# A helical minibinder against a DUF2786 domain-containing protein

The surface covered by the binder ran along one helix of the target, where exposed leucines and alanines lay among charged side chains, and extended onto a more polar neighbouring helix. The target was a DUF2786 domain-containing protein from Pseudonocardiaceae, possibly a single domain of it. All structures and outcomes here were predicted by computation, and none was measured.

Target sequence: MTTIVHTDVGPWVLAARAEGPMAALSLLAAGVLPGLVPFGRGGFAVVPAQVLADGAHVWLDGVRVDRGREQAVGEARVDDGLLLILRHPRVVGADVNRDNWYEWHVGVLRVRLELSEGLLHNCVDYLGWRDCGDSTILRQQLVKSALAEVLTEHLEVRAVLTGGLLAAPALAHLHRQISEADHQLLRLLGASGFTAAGVGQTVYVSELLADAYTPAEVP

Starting binder, 66 residues: MSYRERLGRLAERLLEEMIAIVREGARKTDPEEKEYLRRKMRELKREARREQQALFSKIKDGGDDD

The predicted pose of the binder on its target:
Amino acid sequence: MTTIVHTDVGPWVLAARAEGPMAALSLLAAGVLPGLVPFGRGGFAVVPAQVLADGAHVWLDGVRVDRGREQAVGEARVDDGLLLILRHPRVVGADVNRDNWYEWHVGVLRVRLELSEGLLHNCVDYLGWRDCGDSTILRQQLVKSALAEVLTEHLEVRAVLTGGLLAAPALAHLHRQISEADHQLLRLLGASGFTAAGVGQTVYVSELLADAYTPAEVP
Amino acid sequence: MSYRERLGRLAERLLEEMIAIVREGARKTDPEEKEYLRRKMRELKREARREQQALFSKIKDGGDDD
Repeated sequence: MTTIVHTDVGPWVLAARAEGPMAALSLLAAGVLPGLVPFGRGGFAVVPAQVLADGAHVWLDGVRVDRGREQAVGEARVDDGLLLILRHPRVVGADVNRDNWYEWHVGVLRVRLELSEGLLHNCVDYLGWRDCGDSTILRQQLVKSALAEVLTEHLEVRAVLTGGLLAAPALAHLHRQISEADHQLLRLLGASGFTAAGVGQTVYVSELLADAYTPAEVP
Repeated sequence: MSYRERLGRLAERLLEEMIAIVREGARKTDPEEKEYLRRKMRELKREARREQQALFSKIKDGGDDD
């Protein structure tokens, strides 16, 4: 139980691989922002319902705020649970302590990367046996080229995340790279593959995370 | 060769190995053989991460290969 792969493997990363986005988000919130309901700078949160239920305070992009003003503005059934989309009004006059700010934003990116790598695996799994005996070697090579481009992006995002502290614009760029990779994979899968194995829902949740948690530099 | 080009070549190799594992798994029904292939996939991904770290470390140390 004590063997831990250093640097880019946390419990939320392992959960994203093995269980999906709900378990990953629950572990990330508990590990990085214990007792807090995490909102991004735009005042949106995307959290499992249990994170809201367990949170004693709001964390508004680095600022601890009392509960009471948050509002549920959406929900989705994901895996075995309920994912909430929350809104919080702006607050003023708080002394901003951002000690866990970087850890949260990198953690969200690492979860999104793991989900996207899982999506690539699903695409390879879905498409890999369709090679038998059919007419379009050119189409298969075009699909392989597109998959290799996605895998190249995954490797690059991982290298950048491992390489040191990143400013908000760099973190935002990584979110865009992951989103572009996911959309490319959806295009390769088409409508039938989109609905198989929850692929569309996984991409939907990952895009919600980007919408809520892409950082912006505080003016 | 640039870092991006080296990543691309690594990605192409990994993809071909992933495809080969997936094809082999599609031909197997024995749970023990499927578990072996799952382990093989995990090892492939682990090896890829080690290779990428080595590649990134060379660039950070100022190695500019042609």

On the binder's first helix, Leu7, Leu10, Ala11 and Leu15 covered the target from Lys144 to Glu156. Binder Arg4 formed salt bridges with target Glu153 and Glu156, while the binder's second helix reached from target His121 to Gly163.

## Step 1: R6K + K45E + Q52M

R6K + K45E + Q52M ranked worse than the starting design. Binder Glu45 gained a salt bridge to target Arg17 and a hydrogen bond to His121, and position 6 stayed out of the interface. Binder Met52 lay against target Leu155, Glu156 and Ala159, giving up the glutamine's hydrogen bond to the Leu155 backbone. With contacts both gained and lost, the cause was unclear.

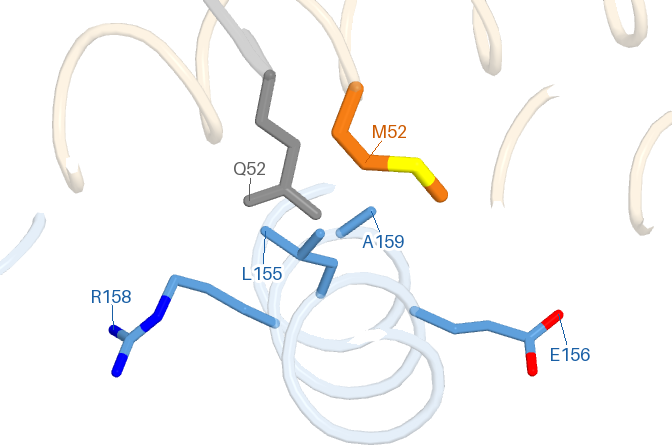
Q52M is shown with the old side chain in gray, the new one in orange, and target Leu155, Glu156, Arg158 and Ala159 in blue. Only one of the repeated predictions is pictured each time, with dashes for its possible hydrogen bonds; a bond that most other predictions lack is treated as absent in the text.

## Step 2: A11M + K45N + R49A + Q53M

With A11M + K45N + R49A + Q53M, the design ranked far worse and could not be placed reliably on the target. Binder Ala11 had sat against target Leu151 and Thr152, where methionine may have been too large. R49A also removed the side chain that paired with target Glu114. Binder positions 45 and 53 had no lasting contacts to lose.

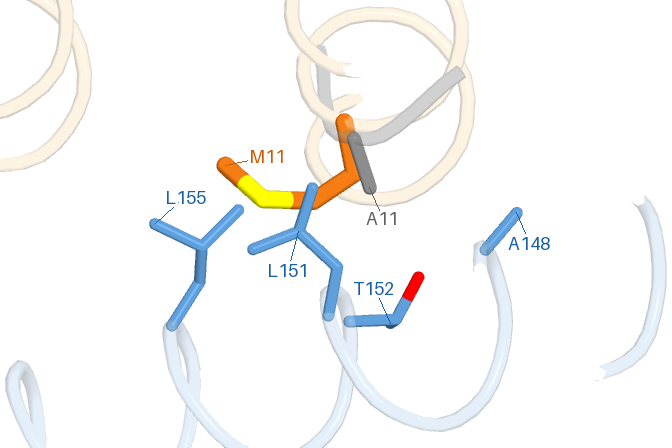
A11M is overlaid on the earlier pose, beside target Ala148, Leu151, Thr152 and Leu155.

## Step 3: Y3A + E16K + R23A

Y3A + E16K + R23A also ranked far worse, leaving the binder's position uncertain. Binder Glu16 had paired with target Lys144 and binder Arg23 with target Asp131, while binder Tyr3 only grazed target Ala159. Removing those salt bridges and setting a lysine opposite a lysine plausibly spoiled the match of charges.

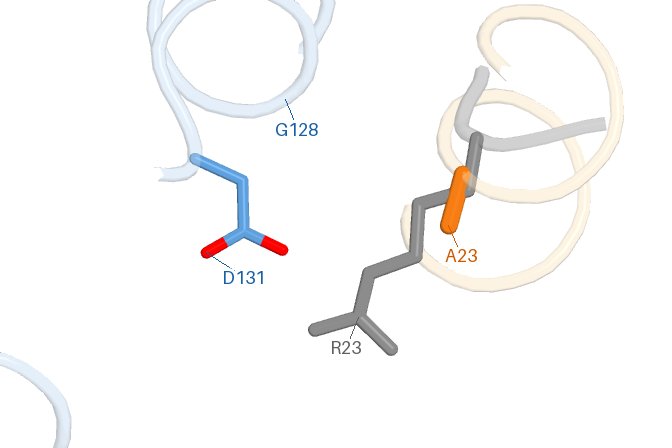
R23A is shown near target Gly128 and Asp131.

## Step 4: V22S + R49Y

The pair V22S + R49Y ranked better and became the running best. Binder Val22 had rested against target Val124 and Asp125, and serine instead hydrogen-bonded to the aspartate. Binder Arg49 had paired with target Glu114, but close to the positive charges of target Arg17 and Arg158. Tyrosine hydrogen-bonded to target Glu117 and lay against Leu155 and Arg158. A neutral ring probably relieved repulsion while covering nonpolar surface, although either change could have brought the gain.

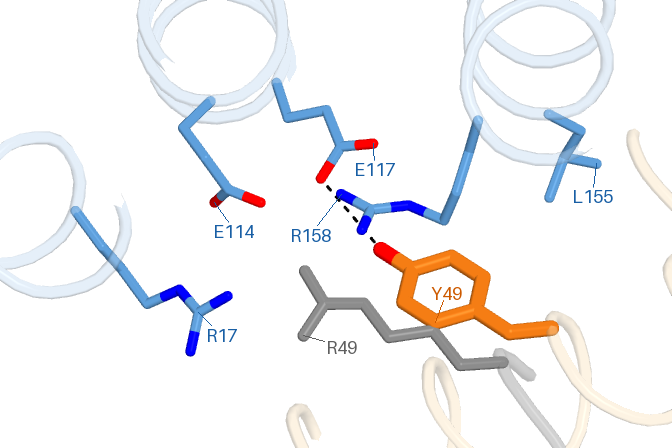
R49Y is shown among target Arg17, Glu114, Glu117, Leu155 and Arg158.

## Step 5: R23K + R46A + Q52M + F56Y

Adding R23K + R46A + Q52M + F56Y gave a design that ranked better, and all four changes were carried forward. Binder Met52 exchanged a hydrogen bond to the target backbone for broader packing over Leu155, Arg158 and Ala159. Binder Tyr56 kept the phenylalanine's contact with target Ala159 and also reached Gly163. Binder Lys23 leaned on target Trp129, as the arginine had by then, and position 46 had no regular partner. Fuller coverage of the target's small residues may have helped, but Q52M had also been part of step 1 and could not be credited alone.

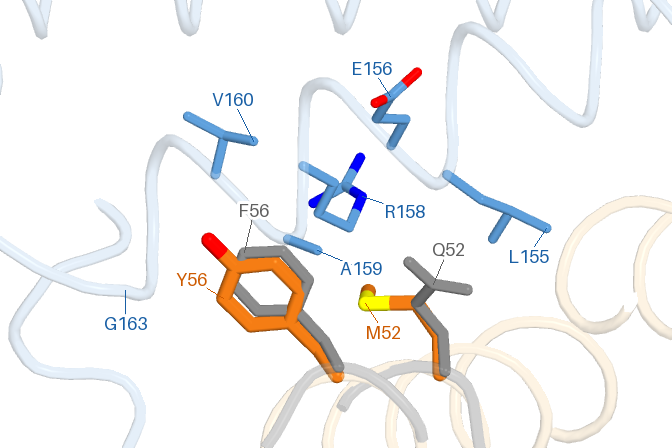
Q52M and F56Y are shown with target Leu155, Glu156, Arg158, Ala159, Val160 and Gly163.

## Step 6: Y49K + Y56F

Y49K + Y56F ranked worse than the running best, and the binder adopted a different pose. Binder Lys49 now met target Glu149 and Thr152, while binder Phe56 moved to target Lys144, Leu147 and Ala148. Losing the hydrogen bond to target Glu117 and restoring a positive charge near Arg158 may have disfavored the earlier arrangement.

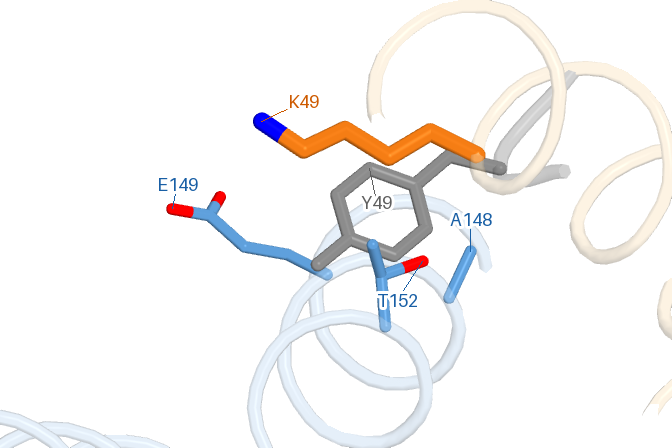
Y49K is shown near target Ala148, Glu149 and Thr152, with the old binder overlaid on the new pose.

## Step 7: A11V + L15W + S22R + Y56N

The combination A11V + L15W + S22R + Y56N ranked far worse and yielded no dependable pose. Binder Ala11 and Leu15 had fitted against the target helix between Lys144 and Thr152, so a branched valine and a bulky tryptophan may have crowded it. The serine that bonded to target Asp125 and the ring over target Ala159 were lost as well.

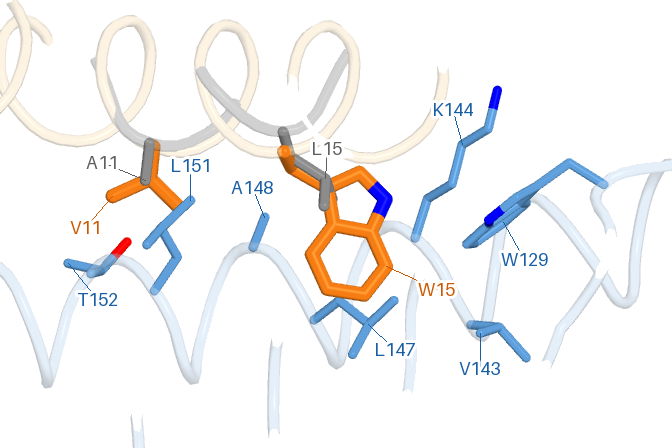
L15W and A11V are overlaid on the earlier pose, with target residues including Lys144, Leu147, Ala148, Leu151 and Thr152.

## Step 8: L7N + A11Y + I19D + S22R

After L7N + A11Y + I19D + S22R, the design ranked far worse, again without a trustworthy placement. Binder Leu7 had covered target Leu155 and Glu156, and binder Ile19 had met target Trp129 and Lys144. Polar replacements probably sacrificed that packing. Binder positions 11 and 22 were also enlarged again, so no single cause stood out.

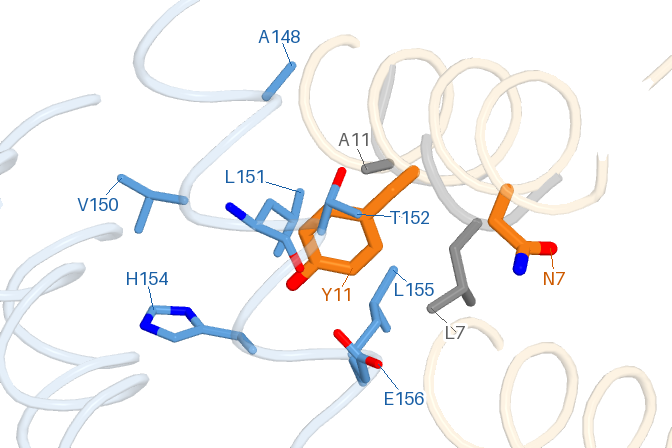
A11Y and L7N are overlaid on the earlier pose, with target residues including Leu151, Thr152, Leu155 and Glu156.

## Step 9: L7M + E16L + Y49S + D66E

L7M + E16L + Y49S + D66E ranked worse. Binder Met7 merely brushed target Thr152, and binder Leu16 could not keep the salt bridge to target Lys144. Binder Ser49 lost the hydrogen bond to target Glu117 and scarcely reached Leu155 and Arg158, while position 66 remained free. New contacts from binder Leu14 and Tyr56 apparently did not make up for these losses.

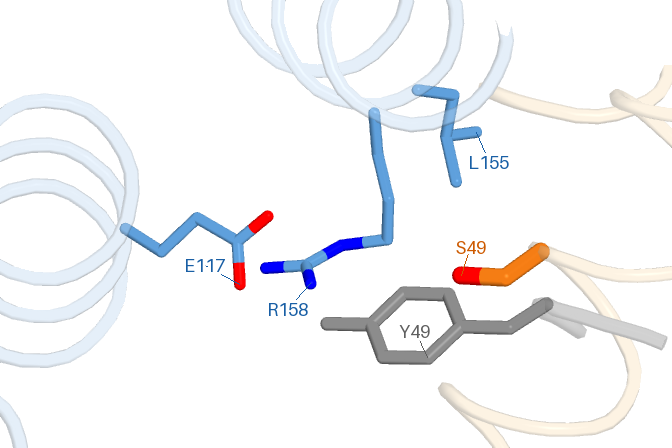
Y49S is shown with target Glu117, Leu155 and Arg158.

## Step 10: L10M + E12D + K28T

The variant L10M + E12D + K28T ranked better and took over as the running best. Binder Met10 lay on target Leu155 as the leucine had, position 12 still skimmed target Ala148, and loop position 28 made no lasting contact. Elsewhere, binder Tyr3 gained a hydrogen bond to target Glu156, and binder Leu7 and Leu14 settled against target Thr152 and Leu155, respectively, while some other packing was lost. A small adjustment of the first helix may explain what the changed residues' own contacts did not.

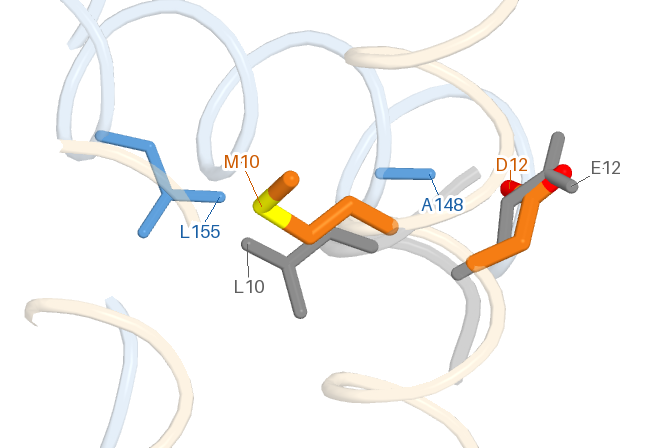
L10M and E12D are shown with target Ala148 and Leu155.

## Step 11: L14S + T29S + A48M

With L14S + T29S + A48M, the design ranked worse. Binder Leu14 had covered target Leu151 and Leu155, whereas serine hardly reached Leu151. Binder Met48 now touched both leucines, but seemingly was no substitute. Binder Tyr3 also lost its hydrogen bond, and loop position 29 stayed out of the interface.

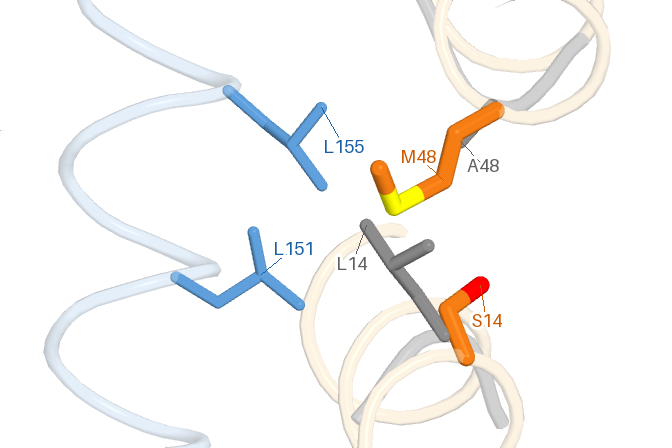
L14S and A48M are shown beside target Leu151 and Leu155.

## Step 12: Y49G + Q53M

Y49G + Q53M ranked worse. Binder Met53 added target Ala159 to the glutamine's contact with Thr162, but binder Gly49 gave up all of the tyrosine's interactions with target Glu117, Leu155 and Arg158. That loss, together with glycine's tendency to loosen a helix, was the likelier cause.

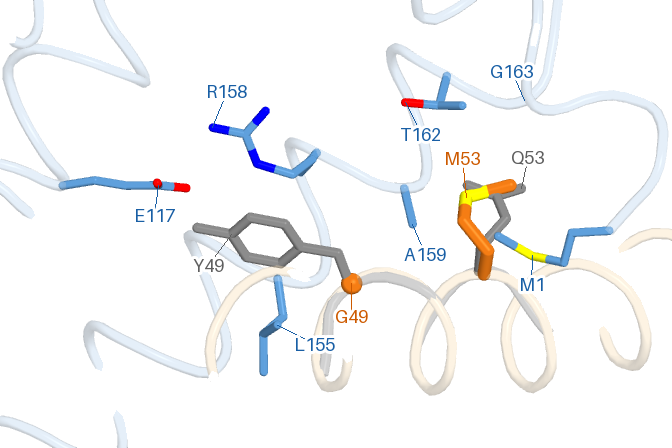
Q53M and Y49G are shown with target residues including Glu117, Leu155, Arg158, Ala159 and Thr162.

## Step 13: R38A + A48M + D61A

The changes R38A + A48M + D61A ranked far worse. Binder Met48 pressed on target Leu155, which the alanine had only grazed, and binder Met52 lost touch with target Glu156. Binder positions 38 and 61 had no stable target partners before or after. The contacts did not explain so large a drop.

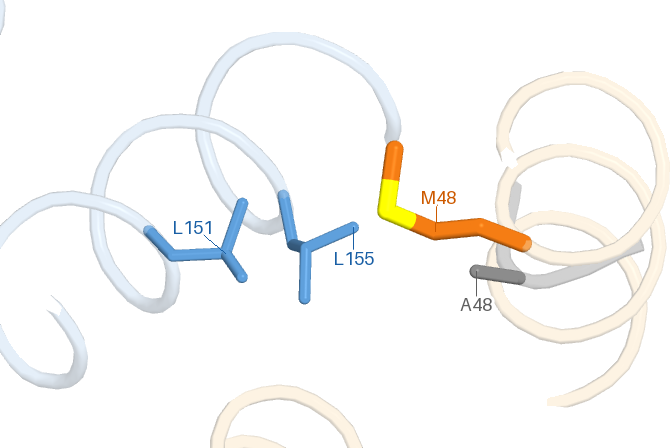
A48M is shown beside target Leu151 and Leu155.

## Step 14: L15F + K60L

L15F + K60L ranked far worse, and the pose changed. Binder residue 15 left target Lys144, Leu147 and Ala148 for Arg158 and Ala159. Binder Lys60 had hydrogen-bonded to the backbone of target Gly163, which a leucine side chain cannot do, and Leu60 ended up against target Lys144. The changes may have unseated anchors at opposite ends of the site.

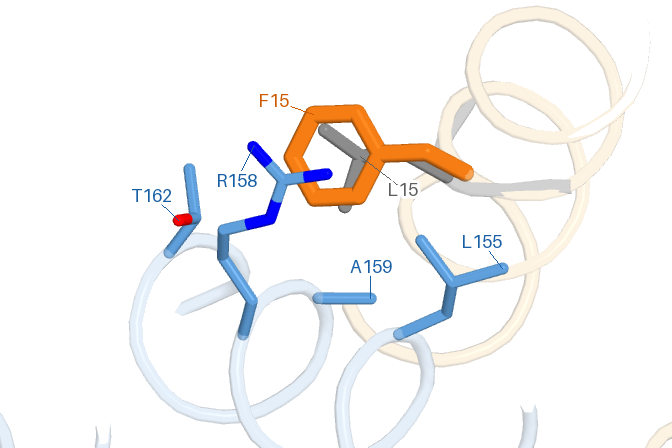
L15F is shown near target Leu155, Arg158, Ala159 and Thr162, with the old binder overlaid on the new pose.

## Step 15: K45H + A48M

The design carrying K45H + A48M ranked far worse. Binder Lys45 and Ala48 had lightly touched target His121 and Leu155, respectively, and neither replacement held a contact. Binder Tyr3 and Met52 lost their interactions with target Glu156, and binder Met10 came away from target Leu155. Extra bulk at position 48 may have disturbed the fit, although A48M was never tried alone.

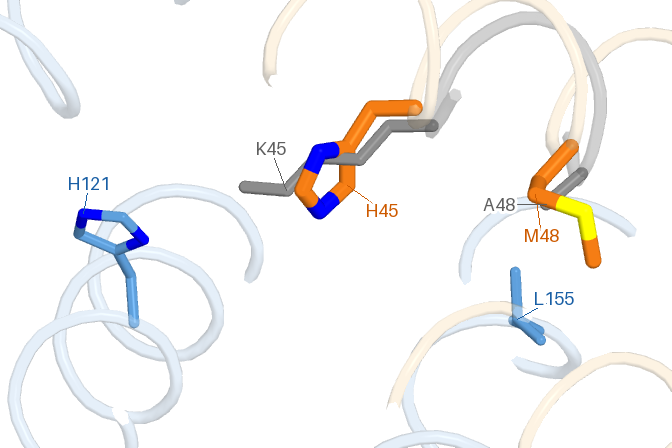
K45H and A48M are shown with target His121 and Leu155.

## The resulting design

The best design came from step 10 and ranked far better than the start, with a confidently predicted interface. It carried L10M + E12D + V22S + R23K + K28T + R46A + R49Y + Q52M + F56Y.

Final sequence: MSYRERLGRMADRLLEEMIAISKEGARTTDPEEKEYLRRKMRELKAEAYREMQALYSKIKDGGDDD

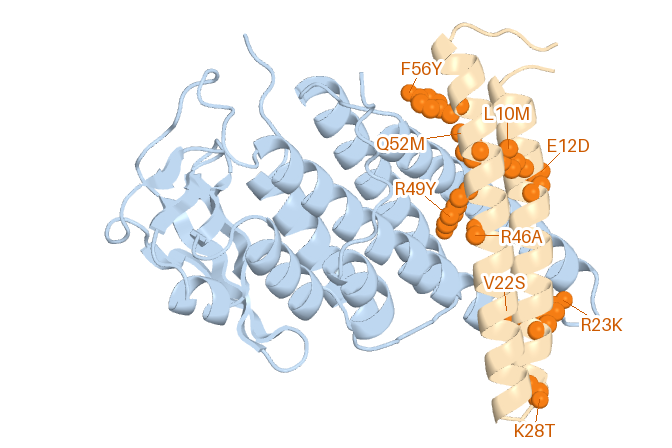
The final complex is shown with the target in pale blue, the binder in pale orange, and side chains that differ from the start as orange spheres.

## What this target wants from a binder

The predictions favored a nonpolar face along the target helix, centered on Leu151 and Leu155. The binder supplied it with leucine or methionine at positions 7, 10, 14 and 15 and a small alanine at 11, and extended it over target Ala159 with Met52 and Tyr56. At binder position 49 they favored tyrosine, which could cover target Leu155 and Arg158 while bonding to Glu117. Around this core, the favored design matched binder Tyr3 and Arg4 to target Glu156, Glu16 to target Lys144, Ser22 to target Asp125, and Lys60 to the backbone of target Gly163.

The predictions argued against added bulk at binder positions 11, 15 and 48, polar residues at 7, 14 and 19, a positive or very small residue at 49, arginine at 22, and loss of the acid at 16. Because every change was made alongside others, these preferences remain inferences from combinations.